# Side chains at the predicted interface between a nanobody and a heme oxygenase-like protein

Target, a heme oxygenase-like protein from Mucilaginibacter (possibly one domain of it): MLAEQLKHDTLESHQALEKILITKIRAIRSTNDYINLLQLFYTYFGGLEKQMSTMLVSDILPDYHDRRKAASLAEDITALGATPAELAATGSLPVLGSVPAALGALYVIEGSTLGGQVISRMIAGQLTLPEQLGLSFFTGYGAETQPMWQKFKNSINGLALTPEEALAMIDAARETFVKFKKWMDSHG

Starting nanobody: EVQLVESGGGLVQAGDSLRLSCTASGRTSSIGAMAWFRQAPGKEREFVSVIRLLIGNTDYADSVRGRFSISADSAKNTVYLQMNSLKPEDTAVYYCAVSGYFLASPLWELEEYAHWGQGTQVTVSS

The predicted pose of the binder on its target:
């Protein structure tokens, strides 16, 4: 199953990103610290989304328009009184040269909804945010998180990809994790 | 490779307590979460409880919330399940499982766990 292969082949890069992310979250002591975390996600995921916007992802993934977008990060940043920063430059991002590669990056973005539930609880426990402001991105799909993730995996597993296309998807997913870790290391 | 050994099962009466242990060995630095599942006769294996090792976050199935408590001793690579106020419907084989993810995993799903223990029998008589 392709989704299981993605999981296996990205486990190391995924764990490395998670460890850095946990360290940054535990260091959050103010709303401004949290805004900085939101900016890291916004600039990176928004940059990936910008690449995807010129592609026909919805032809392969019919529910793409229902998927969480970087706009919710921009809304969270604005609600906390800051301005969304400039998106990451293409040199800082994986190159998504095909729809399979774009789906590899989307695997990382969609997978982050699973961790977002934990992250939102950690942030809420560390800060007293006004009316739980600024948590919409990490709250994500809320109670629909498991069904949305299962639908995404089913879509991936239903693809008839050549071995080259499957490799491109896996390589893009791995590169997305690796470069996101580098992004956090150099801008945090 | 990770290996898991459960212990602490047995026969008890309703209302009693038991404490299960699961000790991990091998490549333990790759373990992000440890969980307990159980399988009653004629039923599917179901989630009981999980602990995310790095951050200490815990979760429980509704059927055991308030009665069971999961904890970990990272120095011993061991997770514990304290089971209080046991009921006959808690009768099952209890399995320990591990996941490599620290955050981004549906930890209640069987498919997230690649490494499982052999199981330990818990029998609660009325």
């Amino acid at each position: 199953m392709l989704a299981e292969q993605l999981k296996h082949d990205t486990l190391e890069s995924h764990q490395a990103l998670e460890k850095i992310l946990i360290t940054k979250i535990r260091a959050i002591r103010s709303t401004n610290d949290y805004i900085n975390l939101l900016q890291l996600f916004y600039t990176y995921f928004g940059g990936l989304e910008k690449q995807m916007s010129t592609m026909l992802v919805s032809d392969i993934l019919p529910d793409y328009h229902d998927r969480r977008k970087a706009a919710s990060l921009a809304e969270d940043i604005t609600a906390l009184g800051a301005t969304p920063a400039e998106l990451a430059a293409t040199g800082s991002l994986p190159v998504l040269g095909s729809v399979p590669a774009a789906l590899g990056a989307l695997y990382v973005i969609e997978g982050s909804t699973l961790g977002g539930q934990v992250i939102s609880r950690m942030i809420a426990g560390q800060l007293t945010l006004p009316e739980q402001l600024g948590l919409s991105f990490f709250t994500g799909y809320g109670a629909e998180t498991q069904p949305m993730w299962q639908k995404f995996k089913n879509s991936i597993n239903g693809l008839a990809l050549t071995p080259e296309e499957a490799l491109a998807m896996i390589d893009a997913a791995r590169e997305t994790f690796v470069k996101f870790k580098k992004w956090m290391d150099s801008h945090g | 490779e990770v290996q898991l050994v459960e212990s602490g099962g047995g026969l008890v009466q309703a209302g009693d307590s038991l404490r299960l242990s699961c000790t991990a060995s091998g490549r333990t630095s790759s373990i992000g979460a440890m969980a307990w599942f159980r399988q009653a006769p004629g039923k599917e294996r179901e989630f009981v409880s999980v602990i995310r090792l790095l951050i200490g976050n815990t979760d429980y199935a509704d059927s055991v919330r308030g009665r069971f408590s999961i904890s970990a001793d990272s120095a011993k690579n061991t997770v514990y399940l304290q089971m209080n106020s046991l009921k006959p419907e808690d009768t099952a084989v209890y399995y320990c499982a591990v996941s490599g993810y620290f955050l981004a995993s549906p930890l209640w799903e069987l498919e997230e766990y690649a490494h499982w223990g052999q199981g330990t029998q818990v029998t609660v008589s009325s």

## The site

Residue numbers run sequentially along each chain. The structures and the verdicts on binding below all come from computation; none was measured at the bench.

The nanobody sits on a helical surface of the target. In the starting model, CDR3 does most of the work. Tyr101 lies against the target's Lys7, Leu11 and His14. Phe102 covers Gln15, Glu18, Lys19 and Ile22, and Leu103 reaches Glu18, Leu21, Ile22, Val118 and Ile119. Further along the loop, Pro106 touches Leu114, Trp108 and Glu109 meet Gln146, and acidic side chains face Lys7 and Lys153. CDR2 adds Arg52, Leu54 and Ile55 near Ile22, Val118 and Met122, while Ser30 in CDR1 gives a backbone hydrogen bond to Gln15. Each step below tests one or two edits on the working design, the best found so far.

## The CDR3 tip and its CDR2 neighbor

The first step was Phe102 to Tyr, in CDR3. The calculation favored neither version, and the working design stayed as it was. Tyr102 kept every contact of Phe102, including the backbone hydrogen bond to Glu18, though Pro106 lost its contact with Leu114. The two residues are both aromatic and similar in size, which probably explains the near tie.

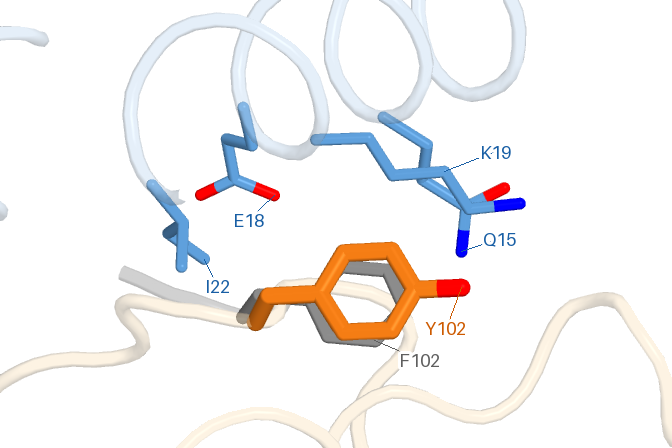
Phe102 to Tyr in the nanobody, with the old side chain in gray, the new one in orange and target residues Gln15, Glu18, Lys19 and Ile22 in blue. Each close-up shows one of several predicted models, with close polar atoms joined by dashes; the description keeps to bonds found in a majority of the models.

The next step paired Leu54 to Arg in CDR2 with Gly100 to Thr in CDR3. It was disfavored by the calculation and not carried forward. Leu54 had rested on the target's Ile22; Arg54 lost that and lay against Lys19 instead. Two positive charges side by side are a likely cost. Thr100 kept the backbone hydrogen bond to Gln15, but the pair was never separated.

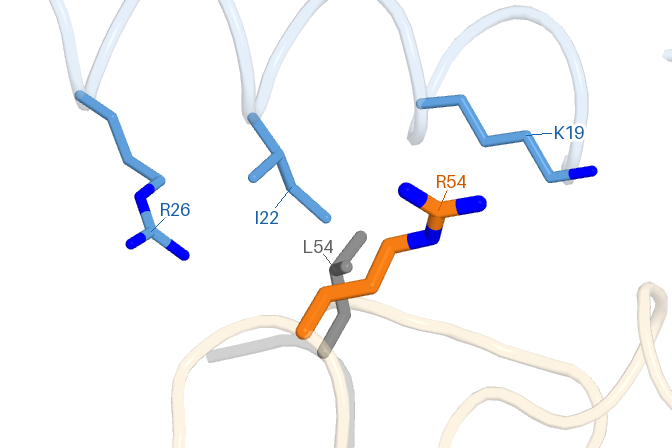
Leu54 to Arg in the nanobody, near target residues Lys19, Ile22 and Arg26.

Tyr101 to Ser and Phe102 to Tyr were then tried together. Computed binding went down, and the working design was kept. Ser101 gave up the contacts with Lys7, Leu11 and His14, leaving only a glancing touch on Lys7 and Glu18. Contacts from Arg52 and Glu111 disappeared too. Since Tyr102 alone had been neutral, suspicion falls on Ser101, perhaps because it is too small to fill the space left by Tyr.

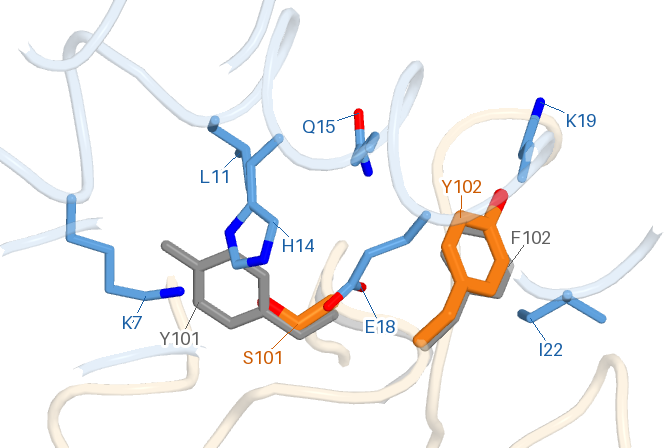
Tyr101 to Ser and Phe102 to Tyr in the nanobody, near target residues Lys7, Leu11, His14, Gln15, Glu18, Lys19 and Ile22.

Another pair followed: Gly100 to Arg and Phe102 to Trp. This too was disfavored, so neither edit stayed. Arg100 gained contact with Leu11 and kept its backbone hydrogen bond to Gln15. Trp102 kept most of the Phe102 contacts but no longer lay against the side of Glu18, and Leu54 in CDR2 lost Ile22. Both new side chains are much bulkier, which may have disturbed the fit; the step cannot say which mattered.

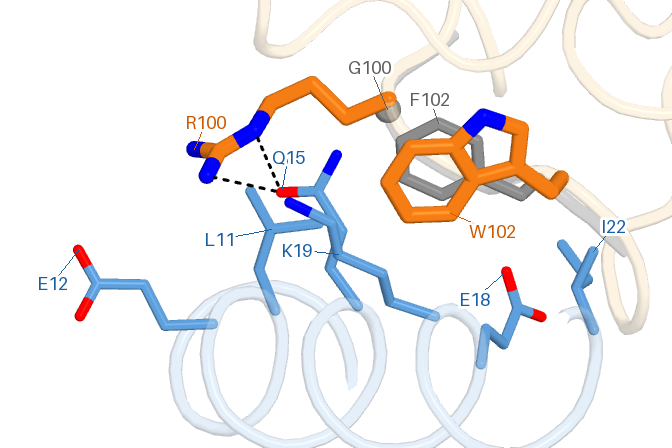
Gly100 to Arg and Phe102 to Trp in the nanobody, near target residues Leu11, Glu12, Gln15, Glu18, Lys19 and Ile22.

## The middle of CDR3

Ala104 to Asn came next, on its own. Computed binding went down, and Ala104 remained. Ala104 had offered Glu18 a backbone hydrogen bond. With Asn104 that bond was gone, and only faint contact with Glu18 and Leu114 replaced it. The larger polar side chain seems to have found no partner worth the exchange.

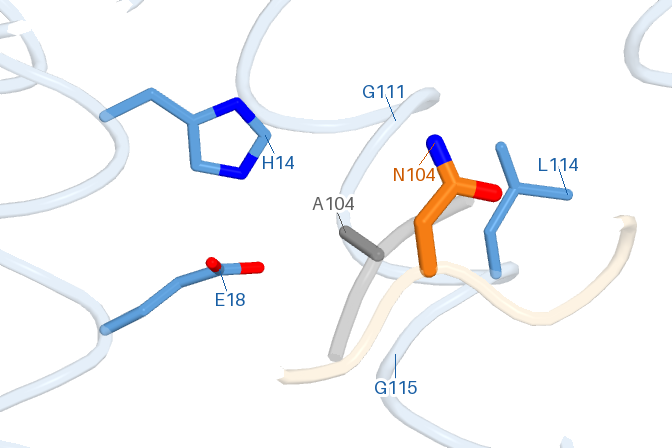
Ala104 to Asn in the nanobody, near target residues His14, Glu18, Gly111, Leu114 and Gly115.

With Tyr101 to Glu, computed binding fell sharply, and the edit was dropped. The model gave no trustworthy placement for the variant, so its new contacts cannot be read. What was at stake was the contact of Tyr101 with Lys7, Leu11 and His14. A negative charge close to the target's Glu18 may be part of the trouble.

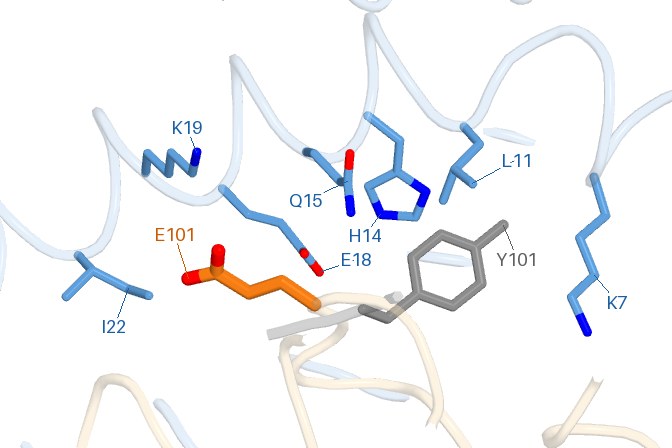
Tyr101 to Glu in the nanobody, laid onto the earlier design's pose, near target residues Lys7, Leu11, His14, Gln15, Glu18, Lys19 and Ile22.

Pro106 to Leu was tested alone. It was favored by the calculation, and Leu106 entered the working design. Pro106 had touched only Leu114; Leu106 reached both Leu114 and Gln146, plausibly because its side chain is longer. Nearby, Ser105 formed a hydrogen bond to the backbone of Leu114, Leu54 gained Lys19 and Tyr101 gained Glu18. There were losses as well: the backbone bond from Ala104 to Glu18, the contact of Trp108 with Gln146, and the salt bridge from Glu112 to Lys7.

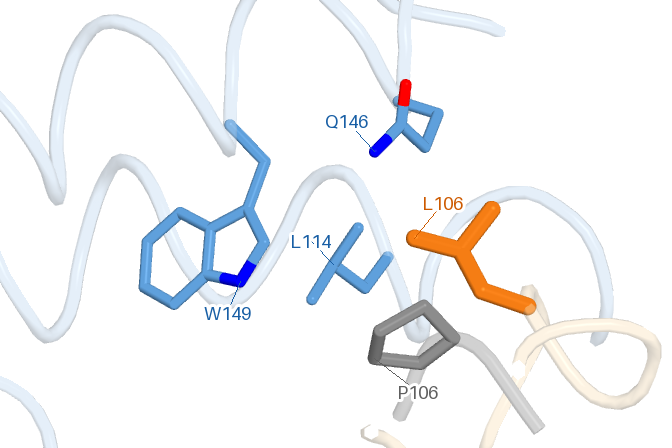
Pro106 to Leu in the nanobody, near target residues Leu114, Gln146 and Trp149.

Tyr101 to Phe and Leu103 to Val were made together. Computed binding dropped by a large margin, and the working design did not change. Again the predicted placement was too uncertain to interpret. Before the edits, Leu103 had lain among Glu18, Ile22, Val118 and Ile119. Val is shorter and might fill that space less well, but this pair alone cannot divide the blame.

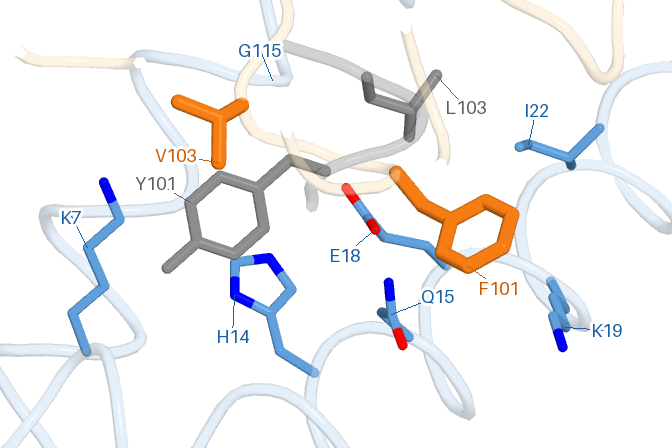
Tyr101 to Phe and Leu103 to Val in the nanobody, laid onto the earlier design's pose, near target residues Lys7, His14, Gln15, Glu18, Lys19, Ile22 and Gly115.

## Around Ile22, Leu114 and Lys7

Leu54 to Ile, a change of shape more than of chemistry, was disfavored by the calculation, and Leu54 stayed. Ile54 still touched Ile22 and kept the backbone hydrogen bond to Arg26, but it lost Lys19. The two side chains are equally greasy, so the difference probably lies in how they branch.

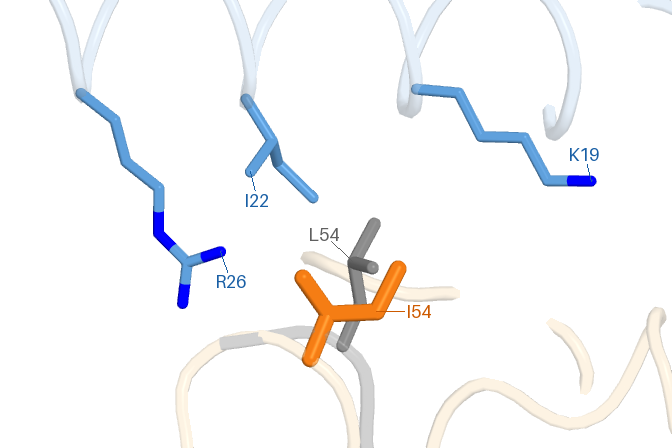
Leu54 to Ile in the nanobody, near target residues Lys19, Ile22 and Arg26.

Ser30 to Gly in CDR1 was combined with Leu106 to Ala in CDR3. Computed binding went down, and both edits were left behind. Gly30 kept the backbone hydrogen bond to Gln15. Ala106 lost Leu114 and only grazed Gln146, as might be expected of so short a side chain. The contacts point toward position 106, without proving it.

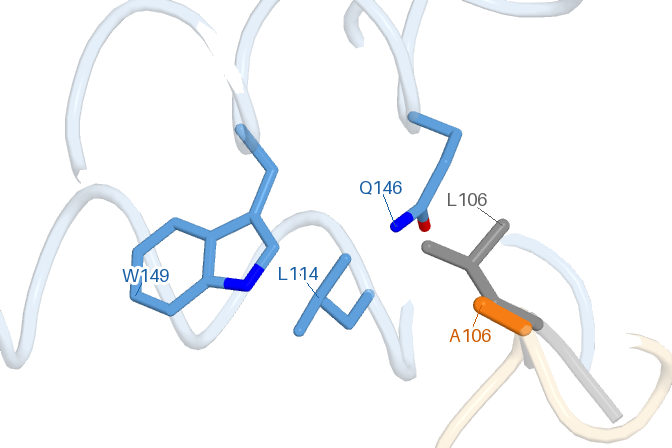
Leu106 to Ala in the nanobody, near target residues Leu114, Gln146 and Trp149.

Tyr101 to Gln, made alone, was also disfavored, and Tyr101 was retained. In the working design Tyr101 lay against Lys7, Leu11, His14 and Glu18; Gln101 held only His14. A likely reason is that Gln lacks the broad aromatic surface that spanned these residues.

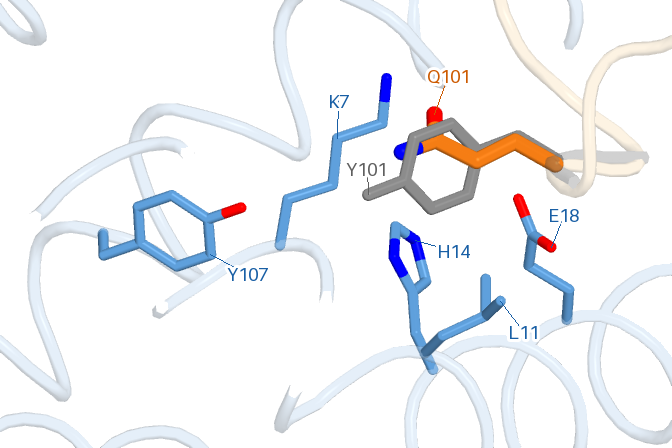
Tyr101 to Gln in the nanobody, near target residues Lys7, Leu11, His14, Glu18 and Tyr107.

Ala104 to Asn returned, this time with Ala114 to Asp near the end of CDR3. The calculation favored the pair, and both became part of the working design. Asn104 now lay against Leu114, where Ala104 had only brushed Val118. Asp114 formed a salt bridge with Lys7, a sensible match of opposite charges where Ala114 had no lasting contact. Asn104 had fared worse alone in the starting design, but the loop had since changed, so its own share is unknown.

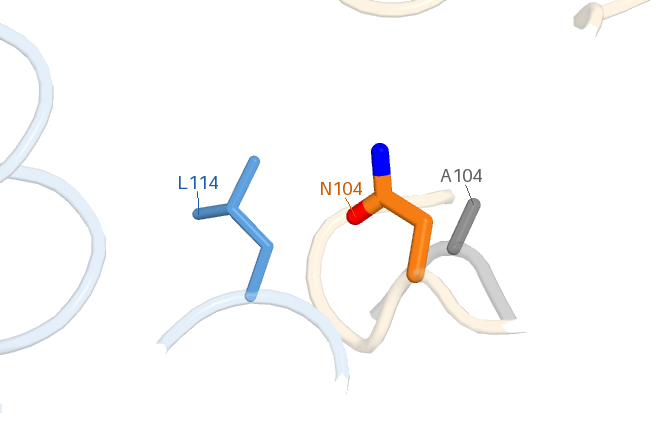
Ala104 to Asn in the nanobody, near target residue Leu114.

## Both loops against the helices

Leu54 to Phe and Leu103 to Phe were introduced together. Computed binding fell steeply, and neither was kept. Yet Phe54 held all the contacts of Leu54, and Phe103 held those of Leu103 while adding Gly115. The contacts do not explain the result; crowding by the larger rings is only a possibility.

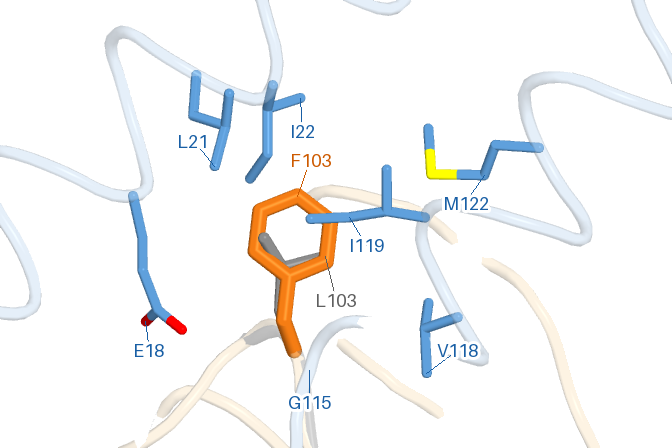
Leu103 to Phe in the nanobody, near target residues Glu18, Leu21, Ile22, Gly115, Val118, Ile119 and Met122.

The following step joined Leu54 to Gly with Tyr101 to Phe. It was disfavored, and the working design stood. Gly54, having no side chain, lost Lys19 and Ile22, and the backbone bond to Arg26 went too. Phe101 kept Lys7, Leu11 and His14 and added Gln15 and Glu18. Phe102 and Leu103 meanwhile lost some of their contacts. The emptied CDR2 position is the likelier weakness, though the two edits were not tested apart.

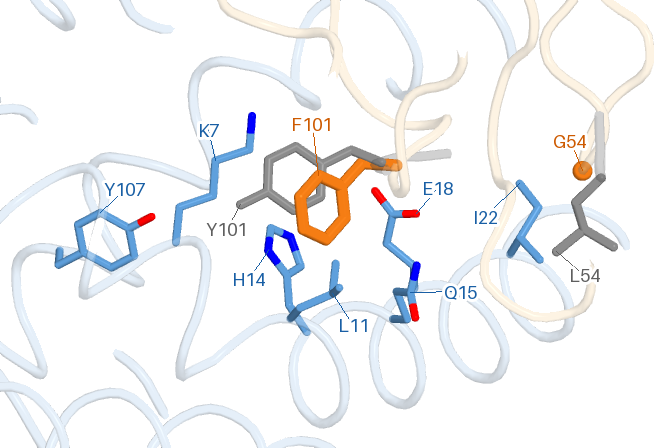
Leu54 to Gly and Tyr101 to Phe in the nanobody, near target residues Lys7, Leu11, His14, Gln15, Glu18, Ile22 and Tyr107.

Tyr101 to Arg and Glu111 to Trp left computed binding about level, so the working design was not replaced. Arg101 gave up Lys7 and Leu11 but kept His14, reached Leu114, formed a salt bridge with Glu18 and made a hydrogen bond to the backbone of Gly111. Glu111 had only skimmed Lys7, and Trp111 found no lasting contact. The new charge pairing may have offset the lost aromatic contact.

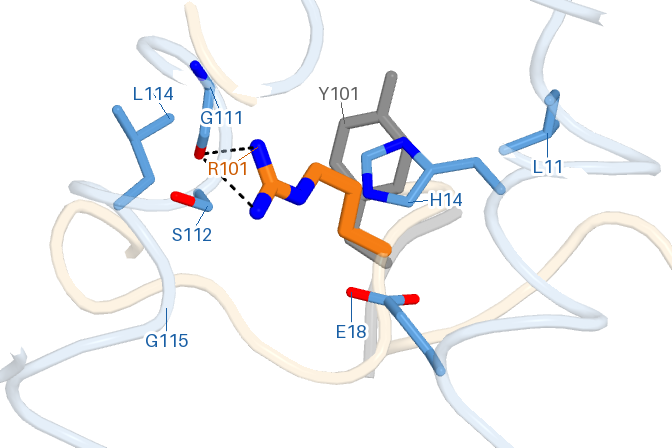
Tyr101 to Arg in the nanobody, near target residues Leu11, His14, Glu18, Gly111, Ser112, Leu114 and Gly115.

Tyr101 to Phe came back alongside Leu106 to Ile. The calculation again saw little difference, and neither edit was adopted. Phe101 matched Tyr101 contact for contact. Ile106 held Leu114 and Gln146 but not Thr145. Both swaps preserve most of the original size and greasiness, in keeping with the small effect.

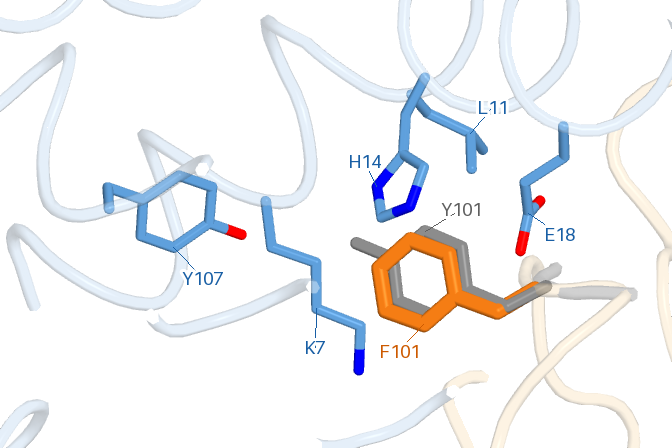
Tyr101 to Phe in the nanobody, near target residues Lys7, Leu11, His14, Glu18 and Tyr107.

Leu106 to Asn, tested by itself, sent computed binding down, and Leu106 stayed. Asn106 kept Gln146 but lost Leu114 and Thr145. A polar side chain is probably a poor substitute beside the greasy Leu114.

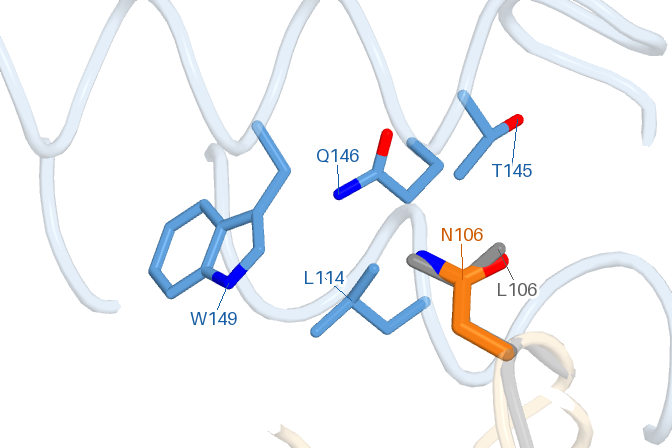
Leu106 to Asn in the nanobody, near target residues Leu114, Thr145, Gln146 and Trp149.

Asn57 to Ile in CDR2 was paired with Tyr101 to Ser in CDR3. Computed binding went up, and both edits were carried forward. Ile57 made light contact with Val118, Arg121 and Met122, where Asn57 had touched only Arg121. Ser101 gave up Lys7, Leu11 and His14 for a hydrogen bond to Glu18. Thr58 gained a backbone bond to Arg121, while Ile55 and Leu103 each lost one. The contacts do not show which edit helped, and Ser101 had accompanied a drop in the starting design.

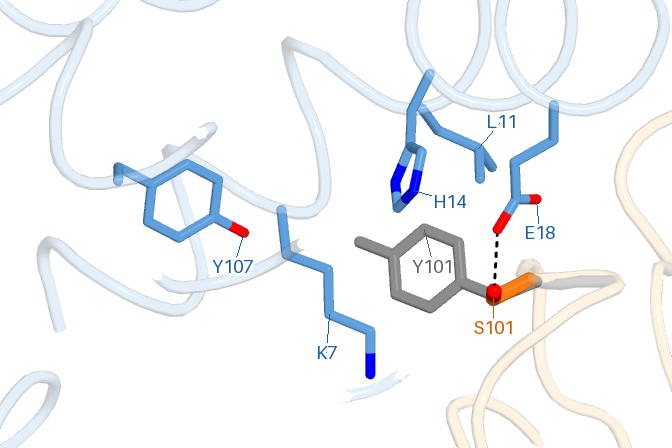
Tyr101 to Ser in the nanobody, near target residues Lys7, Leu11, His14, Glu18 and Tyr107.

## The resulting design

The last working design is the overall best, and the calculation favored it over the start by a large margin. It carries Ile57, Ser101, Asn104, Leu106 and Asp114.

Final nanobody: EVQLVESGGGLVQAGDSLRLSCTASGRTSSIGAMAWFRQAPGKEREFVSVIRLLIGITDYADSVRGRFSISADSAKNTVYLQMNSLKPEDTAVYYCAVSGSFLNSLLWELEEYDHWGQGTQVTVSS

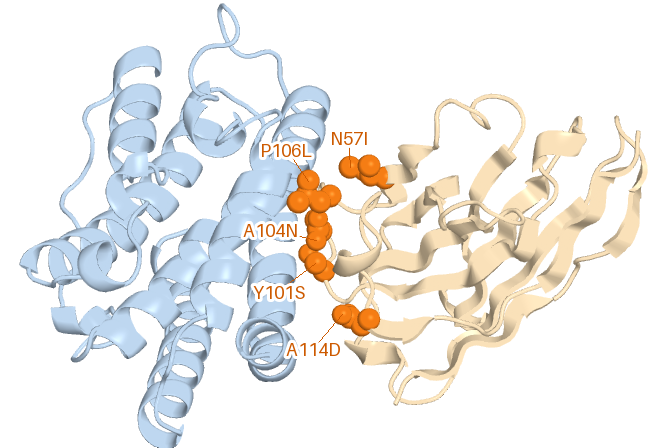
The whole final complex, with the target in pale blue, the nanobody in pale orange and the side chains that differ from the start as orange spheres.

## What this target wants from a binder

The predictions favor a greasy center held by CDR2 and CDR3. At position 54, Leu suits the target's Ile22. Ile was disfavored alone, and Arg, Gly and Phe each appeared in a disfavored pair. At 103, Leu is the safest choice: the pairs containing Val or Phe both fell sharply, though neither edit was isolated. At 102, Phe and Tyr look interchangeable, while Trp is doubtful.

Position 106 calls for a medium-sized greasy side chain against Leu114 and Gln146. Leu beat Pro, Ile looked tolerable, and Asn was disfavored, as was the pair containing Ala.

Position 101 depends on its surroundings. Phe or Arg could replace Tyr at little computed cost in some pairings, and Ser reached the final design only alongside Ile57. Gln and especially Glu were disfavored alone, so an acid facing Glu18 is best avoided.

Charge matters at the rim. Acidic side chains suit the target's lysines: in the final model Asp114 pairs with Lys7, and Glu111 and Glu112 pair with Lys153. A positive side chain near Lys19 is a risk. Asn104 is worth keeping in this setting, but not as a general rule, because it was disfavored alone in the starting design. Finally, Ser30 and Gly100 meet Gln15 through their backbones, so the position of those loops probably matters more than their side chains.